Researcher: The binder covers an exposed strand edge and the neighbouring loops of small ribosomal subunit protein uS8 from Alcanivorax borkumensis.

The target sequence is: MSMQDTLADMFTRIRNAQMAKKVQVEIPASKAKEAVAKVLKDEGYIAGYEVTGDKKPVMTVELKYYEGSPVIEKIARVSRPGLRVYKSAGEIPKVKDGLGVMIVSTNQGIISDRAARKANIGGELICEVS

The starting design, a 75-residue minibinder, is: SRERREELIREMVRELQEVVEEAGGRISSKDLSRLIRILEKYVKLLKEAGVSEVDLFLFDKPDGSVELRVKVREQ

The predicted pose of the binder on its target:
């Protein structure tokens, strides 16, 4: 897996850990991954996350389940290397009619579609979560 | 060749435009998935023809419709 698509690696690790019904998953940390984890936590998809280590920091994501099923049902990249998708300010496509989240990379950082709409800014569509 | 590349781009834009026109307004998550599937199909072919990146831009217009633009980068 290329280091240039480390968000896809993060999402794959989360999906695999959920299929194995693990309590948590370790992911090599980065600022972008931490920003995505913050959105996931704020939106209720994960129970929490913590970054440890100094030379090779690791982010540990605490997974969330409801009645034995993962709370994250789908997490999938929209933009990927070689294929970028951008949406201008206005209506960012809603995931599951607003019941899910689109994570957007903007000039104000990586934020939720709700935050982007409130700020009236667009950006690159990173991933869908539902 | 350059001719092949230009033909692929025209075909891709046509298919993308059809999705936007059928949506008739806002792009739903389902519409977005269709756009991505089309892009993935053509990006594979375009990379063989010397393209390094395809950027899709979606703009909301005041009348409620969506304007689609595509930027293609070589190398």
């Amino acid at each position: 897996m290329s280091m240039q698509d480390t968000l896809a690696d993060m999402f794959t690790r989360i999906r695999n850990a959920q299929m194995a019904k693990k309590v948590q998953v370790e992911i090599p940390a980065s600022k972008a991954k931490e920003a995505v984890a913050k959105v996931l936590k704020d939106e209720g998809y994960i129970a929490g996350y913590e970054v440890t280590g100094d030379k090779k920091p690791v982010m540990t994501v605490e997974l969330k389940y409801y009645e034995g099923s993962p709370v994250i049902e789908k997490i999938a990249r929209v933009s990927r290397p070689g294929l970028r998708v951008y949406k201008s300010a206005g209506e960012i496509p809603k995931v599951k009619d607003g019941l899910g989240v689109m994570i957007v990379s903007t000039n104000q950082g990586i934020i939720s579609d709700r935050a982007a709409r409130k700020a009236n800014i667009g950006g690159e569509l990173i991933c869908e979560v539902s | 060749s350059r001719e092949r590349r230009e033909e692929l781009i025209r075909e891709m834009v046509r298919e993308l435009q059809e999705v936007v026109e059928e949506a008739g307004g806002r792009i739903s998550s389902k519409d977005l998935s269709r756009l991505i599937r089309i892009l993935e199909k053509y990006v594979k072919l375009l990379k063989e023809a010397g393209v390094s990146e395809v950027d899709l831009f979606l703009f909301d217009k005041p009348d409620g419709s969506v304007e689609l633009r595509v930027k293609v980068r070589e190398q």

How do they fit together?

Modeller: Every structure and binding outcome here is a computational prediction, with no assay behind it. The binder's first strand pairs with the target's backbone from Gly82 to Ser88. Its second helix lies against target Val78, Arg80 and Leu83, and a loop reaches target Glu91 and Pro93.

Researcher: In which direction do Ser29Asp, Leu32Ile, Phe57Leu and Phe59Leu push binding?

Modeller: Sharply downward in the prediction, so the start remains the working design. In the second helix, Ser29 grazes target Lys94 and Glu128, and Leu32 rests on target Val78. On the strand, Phe57 lies against target Tyr86 and Phe59 against Ser88. Smaller leucines may cover less of that surface, but the variant has no reliable pose to show which edit matters.

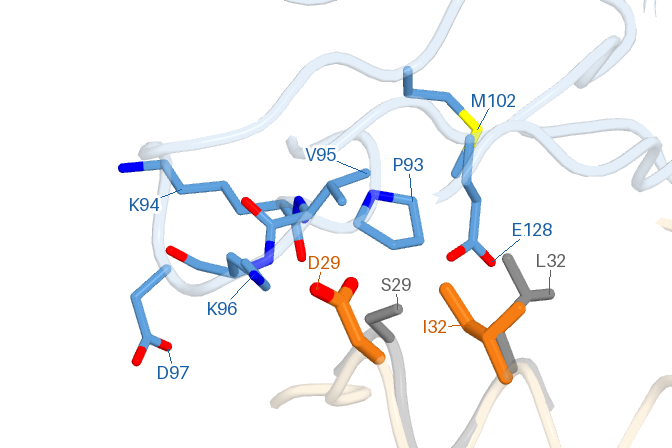
Leu32Ile and Ser29Asp overlaid on the earlier pose near target Pro93, Lys94 and Glu128, with old side chains gray, new ones orange and target residues blue. Each close-up shows one of several predicted models, with close polar atoms joined by dashes; the text goes by what most predictions agree on, which may be fewer bonds.

Researcher: With Arg26Ala, Ile27Gln, Glu40Tyr and Leu58Ala, would the binder hold on more firmly?

Modeller: No, it is predicted to hold far less firmly. Arg26 and Glu40 form salt bridges with target Glu91 and Arg80, which uncharged replacements cannot make. Ile27 and Leu58 press against target Pro93 and Lys87, and their replacements offer less hydrophobic surface. Any of these could explain why no convincing complex emerges.

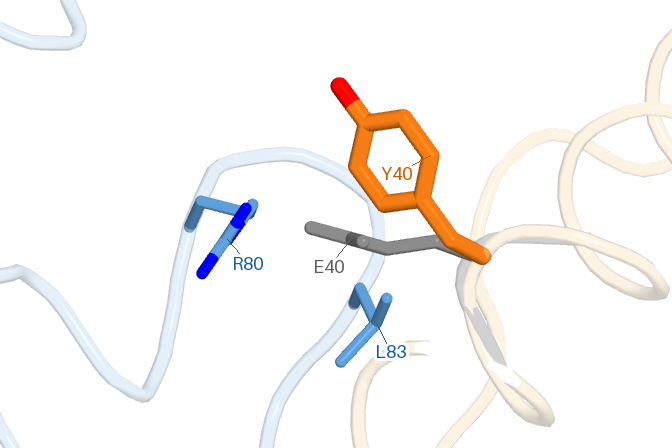
Glu40Tyr overlaid on the earlier pose beside target Arg80 and Leu83.

Researcher: Do Ile27Phe and Glu53Asn hurt binding?

Modeller: Yes, the predicted loss is large. Phenylalanine may be too bulky for the loop position where Ile27 meets target Pro93. Glu53 lies against target Gly82 and Arg84, and asparagine gives up both reach and a charge that complements arginine. With the variant's placement uncertain, both explanations are tentative.

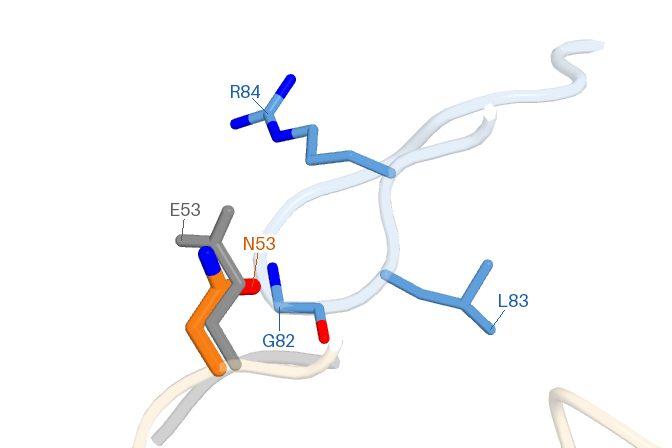
Glu53Asn overlaid on the earlier pose near target Gly82 and Arg84.

Researcher: Where do Ile9Val, Ser33Arg, Ile36Val and Phe59Asp land relative to the working design?

Modeller: Above it in predicted binding, and this becomes the working design. Ser33, in the second helix, has no lasting target contact, whereas the long, positive Arg33 forms a salt bridge with target Glu128, despite approaching the like charge of target Lys74. That bridge plausibly helps, though it is not isolated. Val36 skims the target as isoleucine does, Asp59 still meets target Ser88, and position 9 stays off the interface.

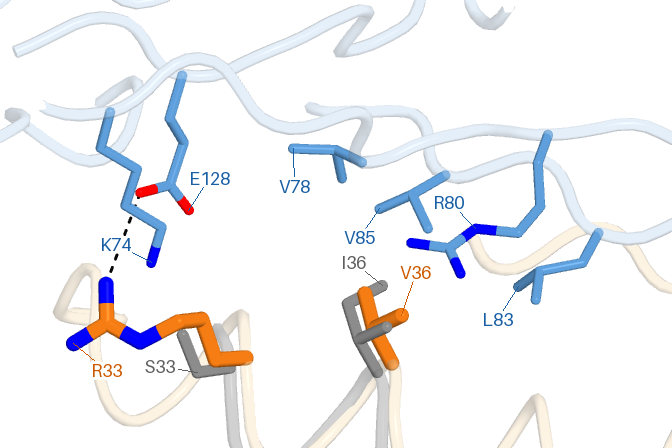
Ile36Val and Ser33Arg with target Lys74, Val78, Leu83 and Glu128.

Researcher: Rank the design with Leu39Ala and Ser52Ala against the working design. Which binds more strongly?

Modeller: The variant is predicted to, so both edits carry forward. Ala39 still rests on target Leu83, and position 52 only brushes target Gly82 either way. New packing appears nearby: binder Glu40 on target Arg80, Val43 on Gly82 and Val54 on Leu83. A smaller side chain at 39 may let the helix settle closer, although the edits cannot be separated.

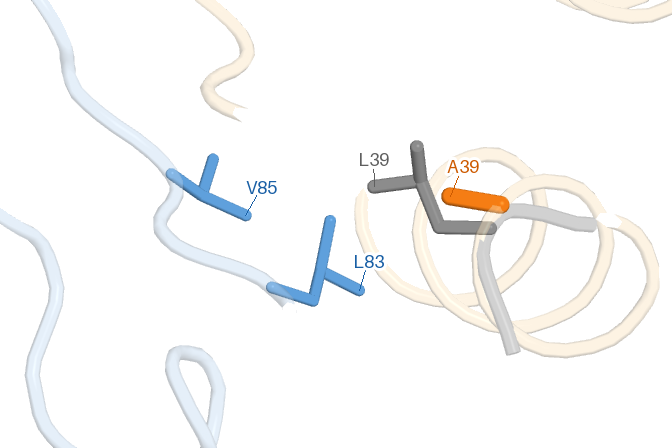
Leu39Ala beside target Leu83 and Val85.

Researcher: Are Ile27Thr, Val36Ile, Glu53Leu and Val54Leu harmful or helpful?

Modeller: Very harmful, the prediction suggests. Thr27 only grazes target Pro93, and Leu53 loses the salt bridge that Glu53 now makes with target Arg84. Binder Arg73 also comes near that arginine, which may cause repulsion. Leu54 preserves the strand pairing and Ile36 gains packing on target Val78 and Val85. However, binder Val43 loses its packing on target Gly82 and Leu83, and Asp60 its hydrogen bond to Gly90. Extra bulk may be nudging the binder away.

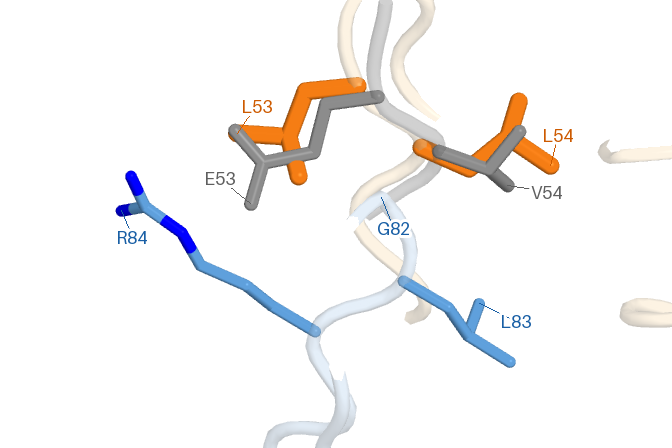
Val54Leu and Glu53Leu against target Gly82, Leu83 and Arg84.

Researcher: Which way do Ala49Val and Glu74Leu move binding?

Modeller: Predicted binding stays about where it is, and the working design is retained. Position 49 in the second helix and position 74 in the second strand make no persistent target contact before or after, so their added hydrophobicity seems to find no partner.

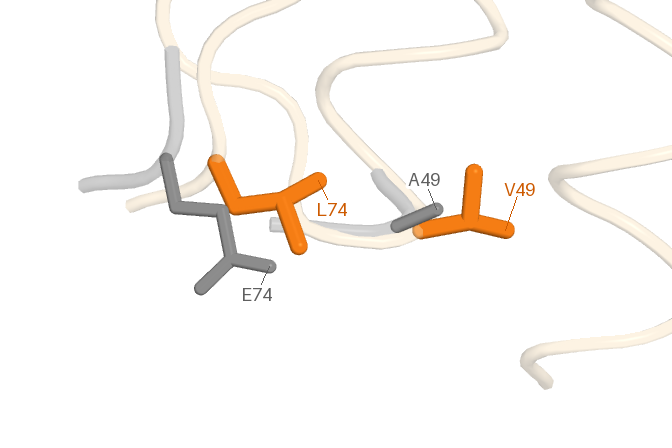
Ala49Val and Glu74Leu, with no target residue close enough to be drawn.

Researcher: Would Glu40Asp, Val43Glu, Phe57Asp and Val70Ile give a firmer hold?

Modeller: No, a much weaker one is predicted, with no dependable pose. Asp40 keeps the charge but may fall short of target Arg80. Glu43 puts a charge where valine meets target Gly82 and Leu83, and Asp57 removes the ring against target Tyr86. Charges generally suit such nonpolar contacts poorly. Val70 lies outside the interface.

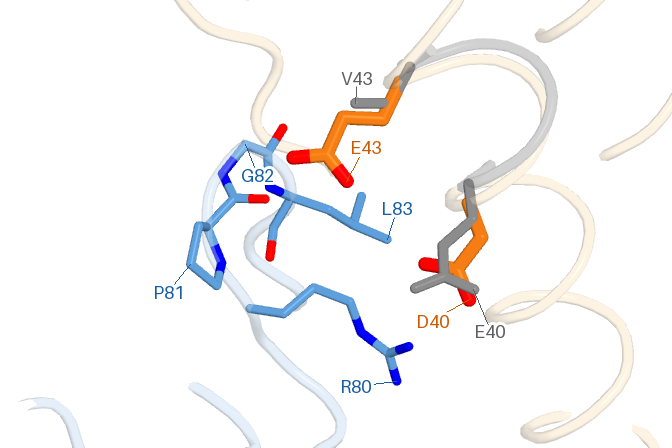
Val43Glu and Glu40Asp overlaid on the earlier pose near target Arg80, Gly82 and Leu83.

Researcher: Does combining Arg33Gln, Val36Ile, Glu40Gln and Val43Ala hurt binding?

Modeller: Yes, predicted binding falls, and the design is set aside. Gln33 hydrogen-bonds to target Glu128 and Gln40 lies against target Arg80, but both salt bridges are gone. Ala43 loses target Leu83 and hardly reaches Gly82, while binder Asp60 loses its contact with target Gly90. Ile36 gains packing on target Val78, apparently too little to compensate. Glutamine seems to preserve contact while sacrificing useful charge attraction.

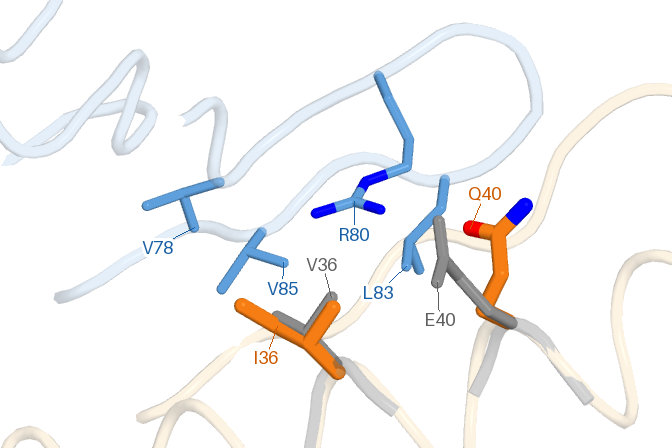
Val36Ile and Glu40Gln near target Val78, Arg80 and Leu83.

Researcher: Where does the design with Glu3Arg, Ser29Leu, Val43Ala and Glu74Leu land?

Modeller: Far below the working design in the prediction. Leucine could crowd the spot where Ser29 skims target Pro93, Lys94 and Glu128, and Ala43 again shortens a packing side chain. Yet the previous design keeps a pose with Ala43, whereas this one has none that can be trusted. Positions 3 and 74 lack steady target contacts, so the cause remains unclear.

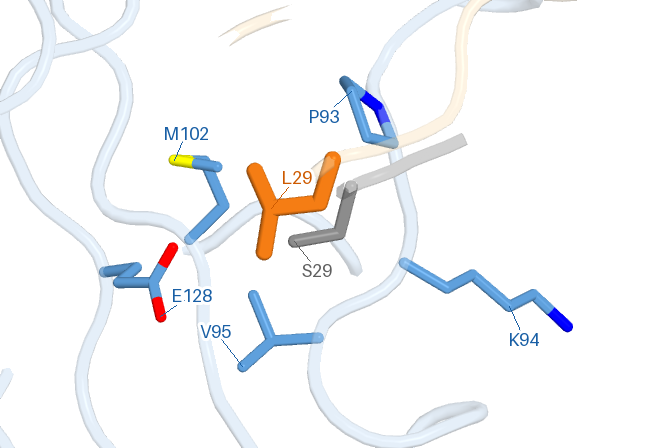
Ser29Leu near target Pro93, Lys94 and Glu128.

Researcher: Which binds more strongly, the working design or one with Arg33Val, Leu56Tyr, Leu58His and Asp60Asn?

Modeller: The working design, by a wide predicted margin, and the variant cannot be placed reliably. Val33 and Asn60 cannot form the salt bridges with target Glu128 and Lys87. Leu56 fits against target Leu83 and Val85, and Leu58 against Lys87. Their backbones pair with the target strand, so rigid, more polar rings here could disturb both packing and pairing.

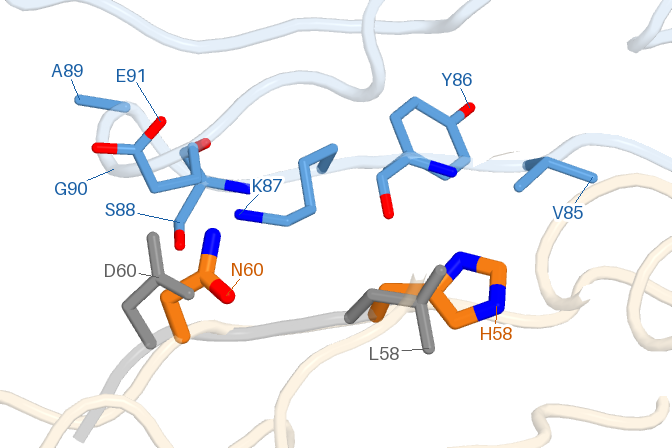
Asp60Asn and Leu58His overlaid on the earlier pose along target Tyr86, Lys87, Ser88 and Gly90.

Researcher: Are Glu40Phe and Phe57His harmful or helpful?

Modeller: Strongly harmful, as modelled, leaving no credible complex. Phenylalanine might lie along target Arg80 but cannot replace Glu40's salt bridge. Histidine keeps a ring at 57, though a smaller, more polar one that may suit target Tyr86 less well.

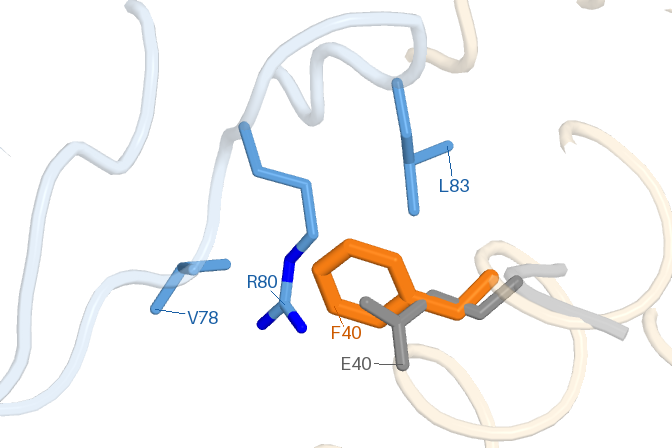
Glu40Phe overlaid on the earlier pose near target Val78, Arg80 and Leu83.

Researcher: In which direction do Glu40Val and Phe57Asn take binding?

Modeller: Steeply downward in the prediction, with the pose unresolved. Valine lacks glutamate's reach and charge for target Arg80, and generally favors helices less. Asparagine offers little nonpolar surface to target Tyr86. The same positions change together again, so neither can be blamed alone.

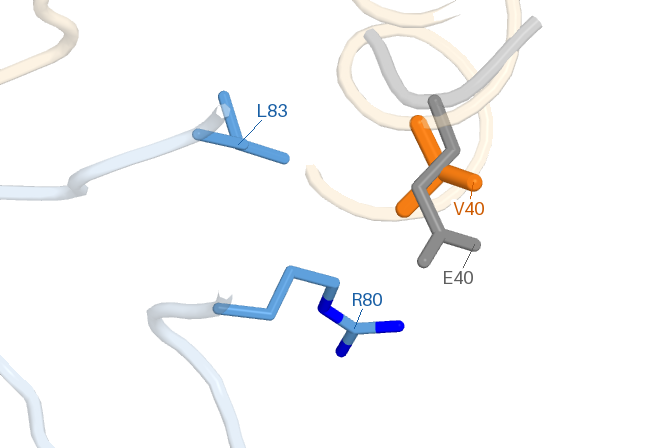
Glu40Val overlaid on the earlier pose beside target Arg80 and Leu83.

Researcher: Would the binder hold more firmly with Phe57His and Leu58Ala?

Modeller: No, it is expected to hold far less firmly, and no clear pose emerges. Glu40 is intact here, so strand edits alone can do the damage. Ala58 could in principle keep its backbone bonds to target Tyr86 and Ser88, which suggests that side-chain packing on target Tyr86 or Lys87 also matters.

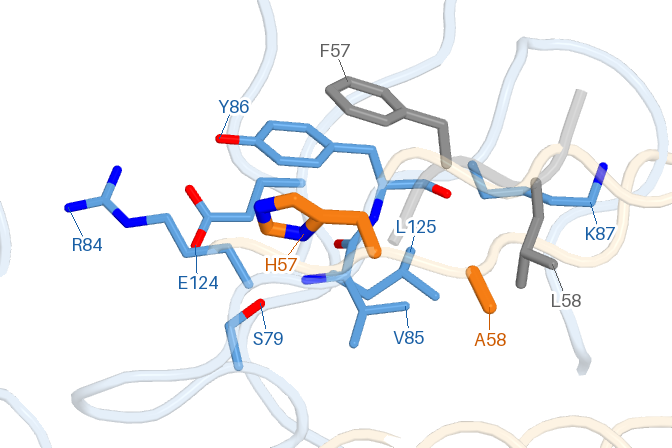
Leu58Ala and Phe57His overlaid on the earlier pose near target Val85, Tyr86 and Lys87.

Researcher: Do Val36Leu, Leu56Ala, Phe57Met and Asp59Gln hurt binding?

Modeller: Yes, severely in the prediction, which gives no settled arrangement. Ala56 would cover less of target Leu83 and Val85, and flexible methionine lacks a flat face for target Tyr86. Val36 and Asp59 touch the target only lightly, so their contacts say little about the loss.

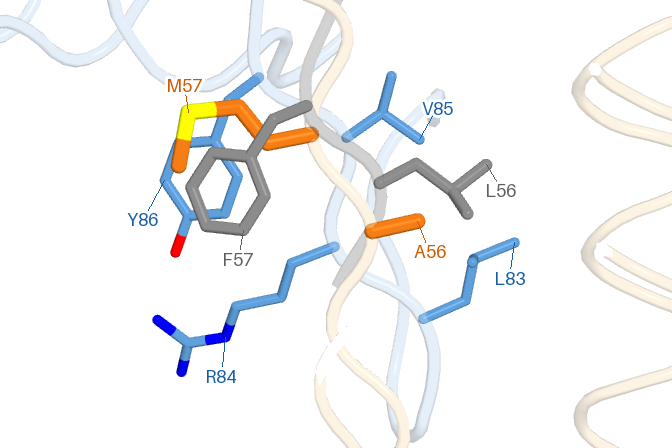
Leu56Ala and Phe57Met overlaid on the earlier pose against target Leu83, Val85 and Tyr86.

Researcher: Where do Phe57Lys and Asp60Glu land against the working design?

Modeller: Far below it in predicted binding, without a trustworthy pose. Lysine removes the ring against target Tyr86. Asp60 forms a salt bridge with target Lys87 and hydrogen-bonds to Ser88 and the backbone of Gly90 and Glu91. Glutamate keeps the charge, but may be too long for that network.

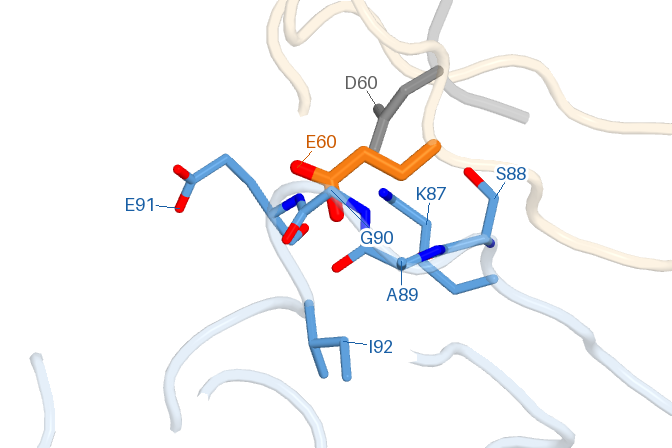
Asp60Glu overlaid on the earlier pose near target Lys87, Ser88, Gly90 and Glu91.

Researcher: Which design is best overall?

Modeller: The one carrying Ile9Val, Ser33Arg, Ile36Val, Leu39Ala, Ser52Ala and Phe59Asp. It is predicted to bind far better than the start, with a confidently modelled interface.

Its sequence is: SRERREELVREMVRELQEVVEEAGGRISSKDLRRLVRIAEKYVKLLKEAGVAEVDLFLDDKPDGSVELRVKVREQ

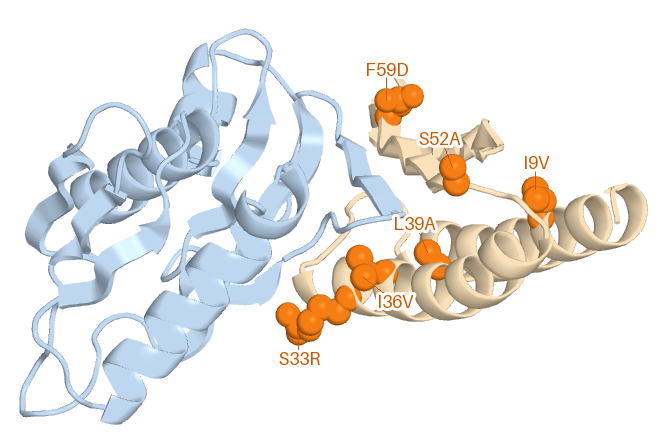
The final complex, with the target pale blue, the binder pale orange and side chains that differ from the start as orange spheres.

Researcher: What does this target want from a binder?

Modeller: The predictions favor a strand paired through binder Val54, Leu56 and Leu58, with Phe57 against target Tyr86. Every design replacing Phe57 fares far worse, though always alongside other edits. They also favor compact nonpolar packing: binder Ile27 on target Pro93, Leu32 on Val78, and Ala39 and Val43 on Leu83.

Around that core, they favor complementary charges of suitable length: binder Arg26 for target Glu91, Arg33 for Glu128, Glu40 for Arg80, Glu53 for Arg84 and Asp60 for Lys87. With edits always grouped, individual roles remain inferences. On that basis, avoid neutralizing those charges, trimming the strand's hydrophobic side chains, or adding bulk or charge where the binder meets target Leu83.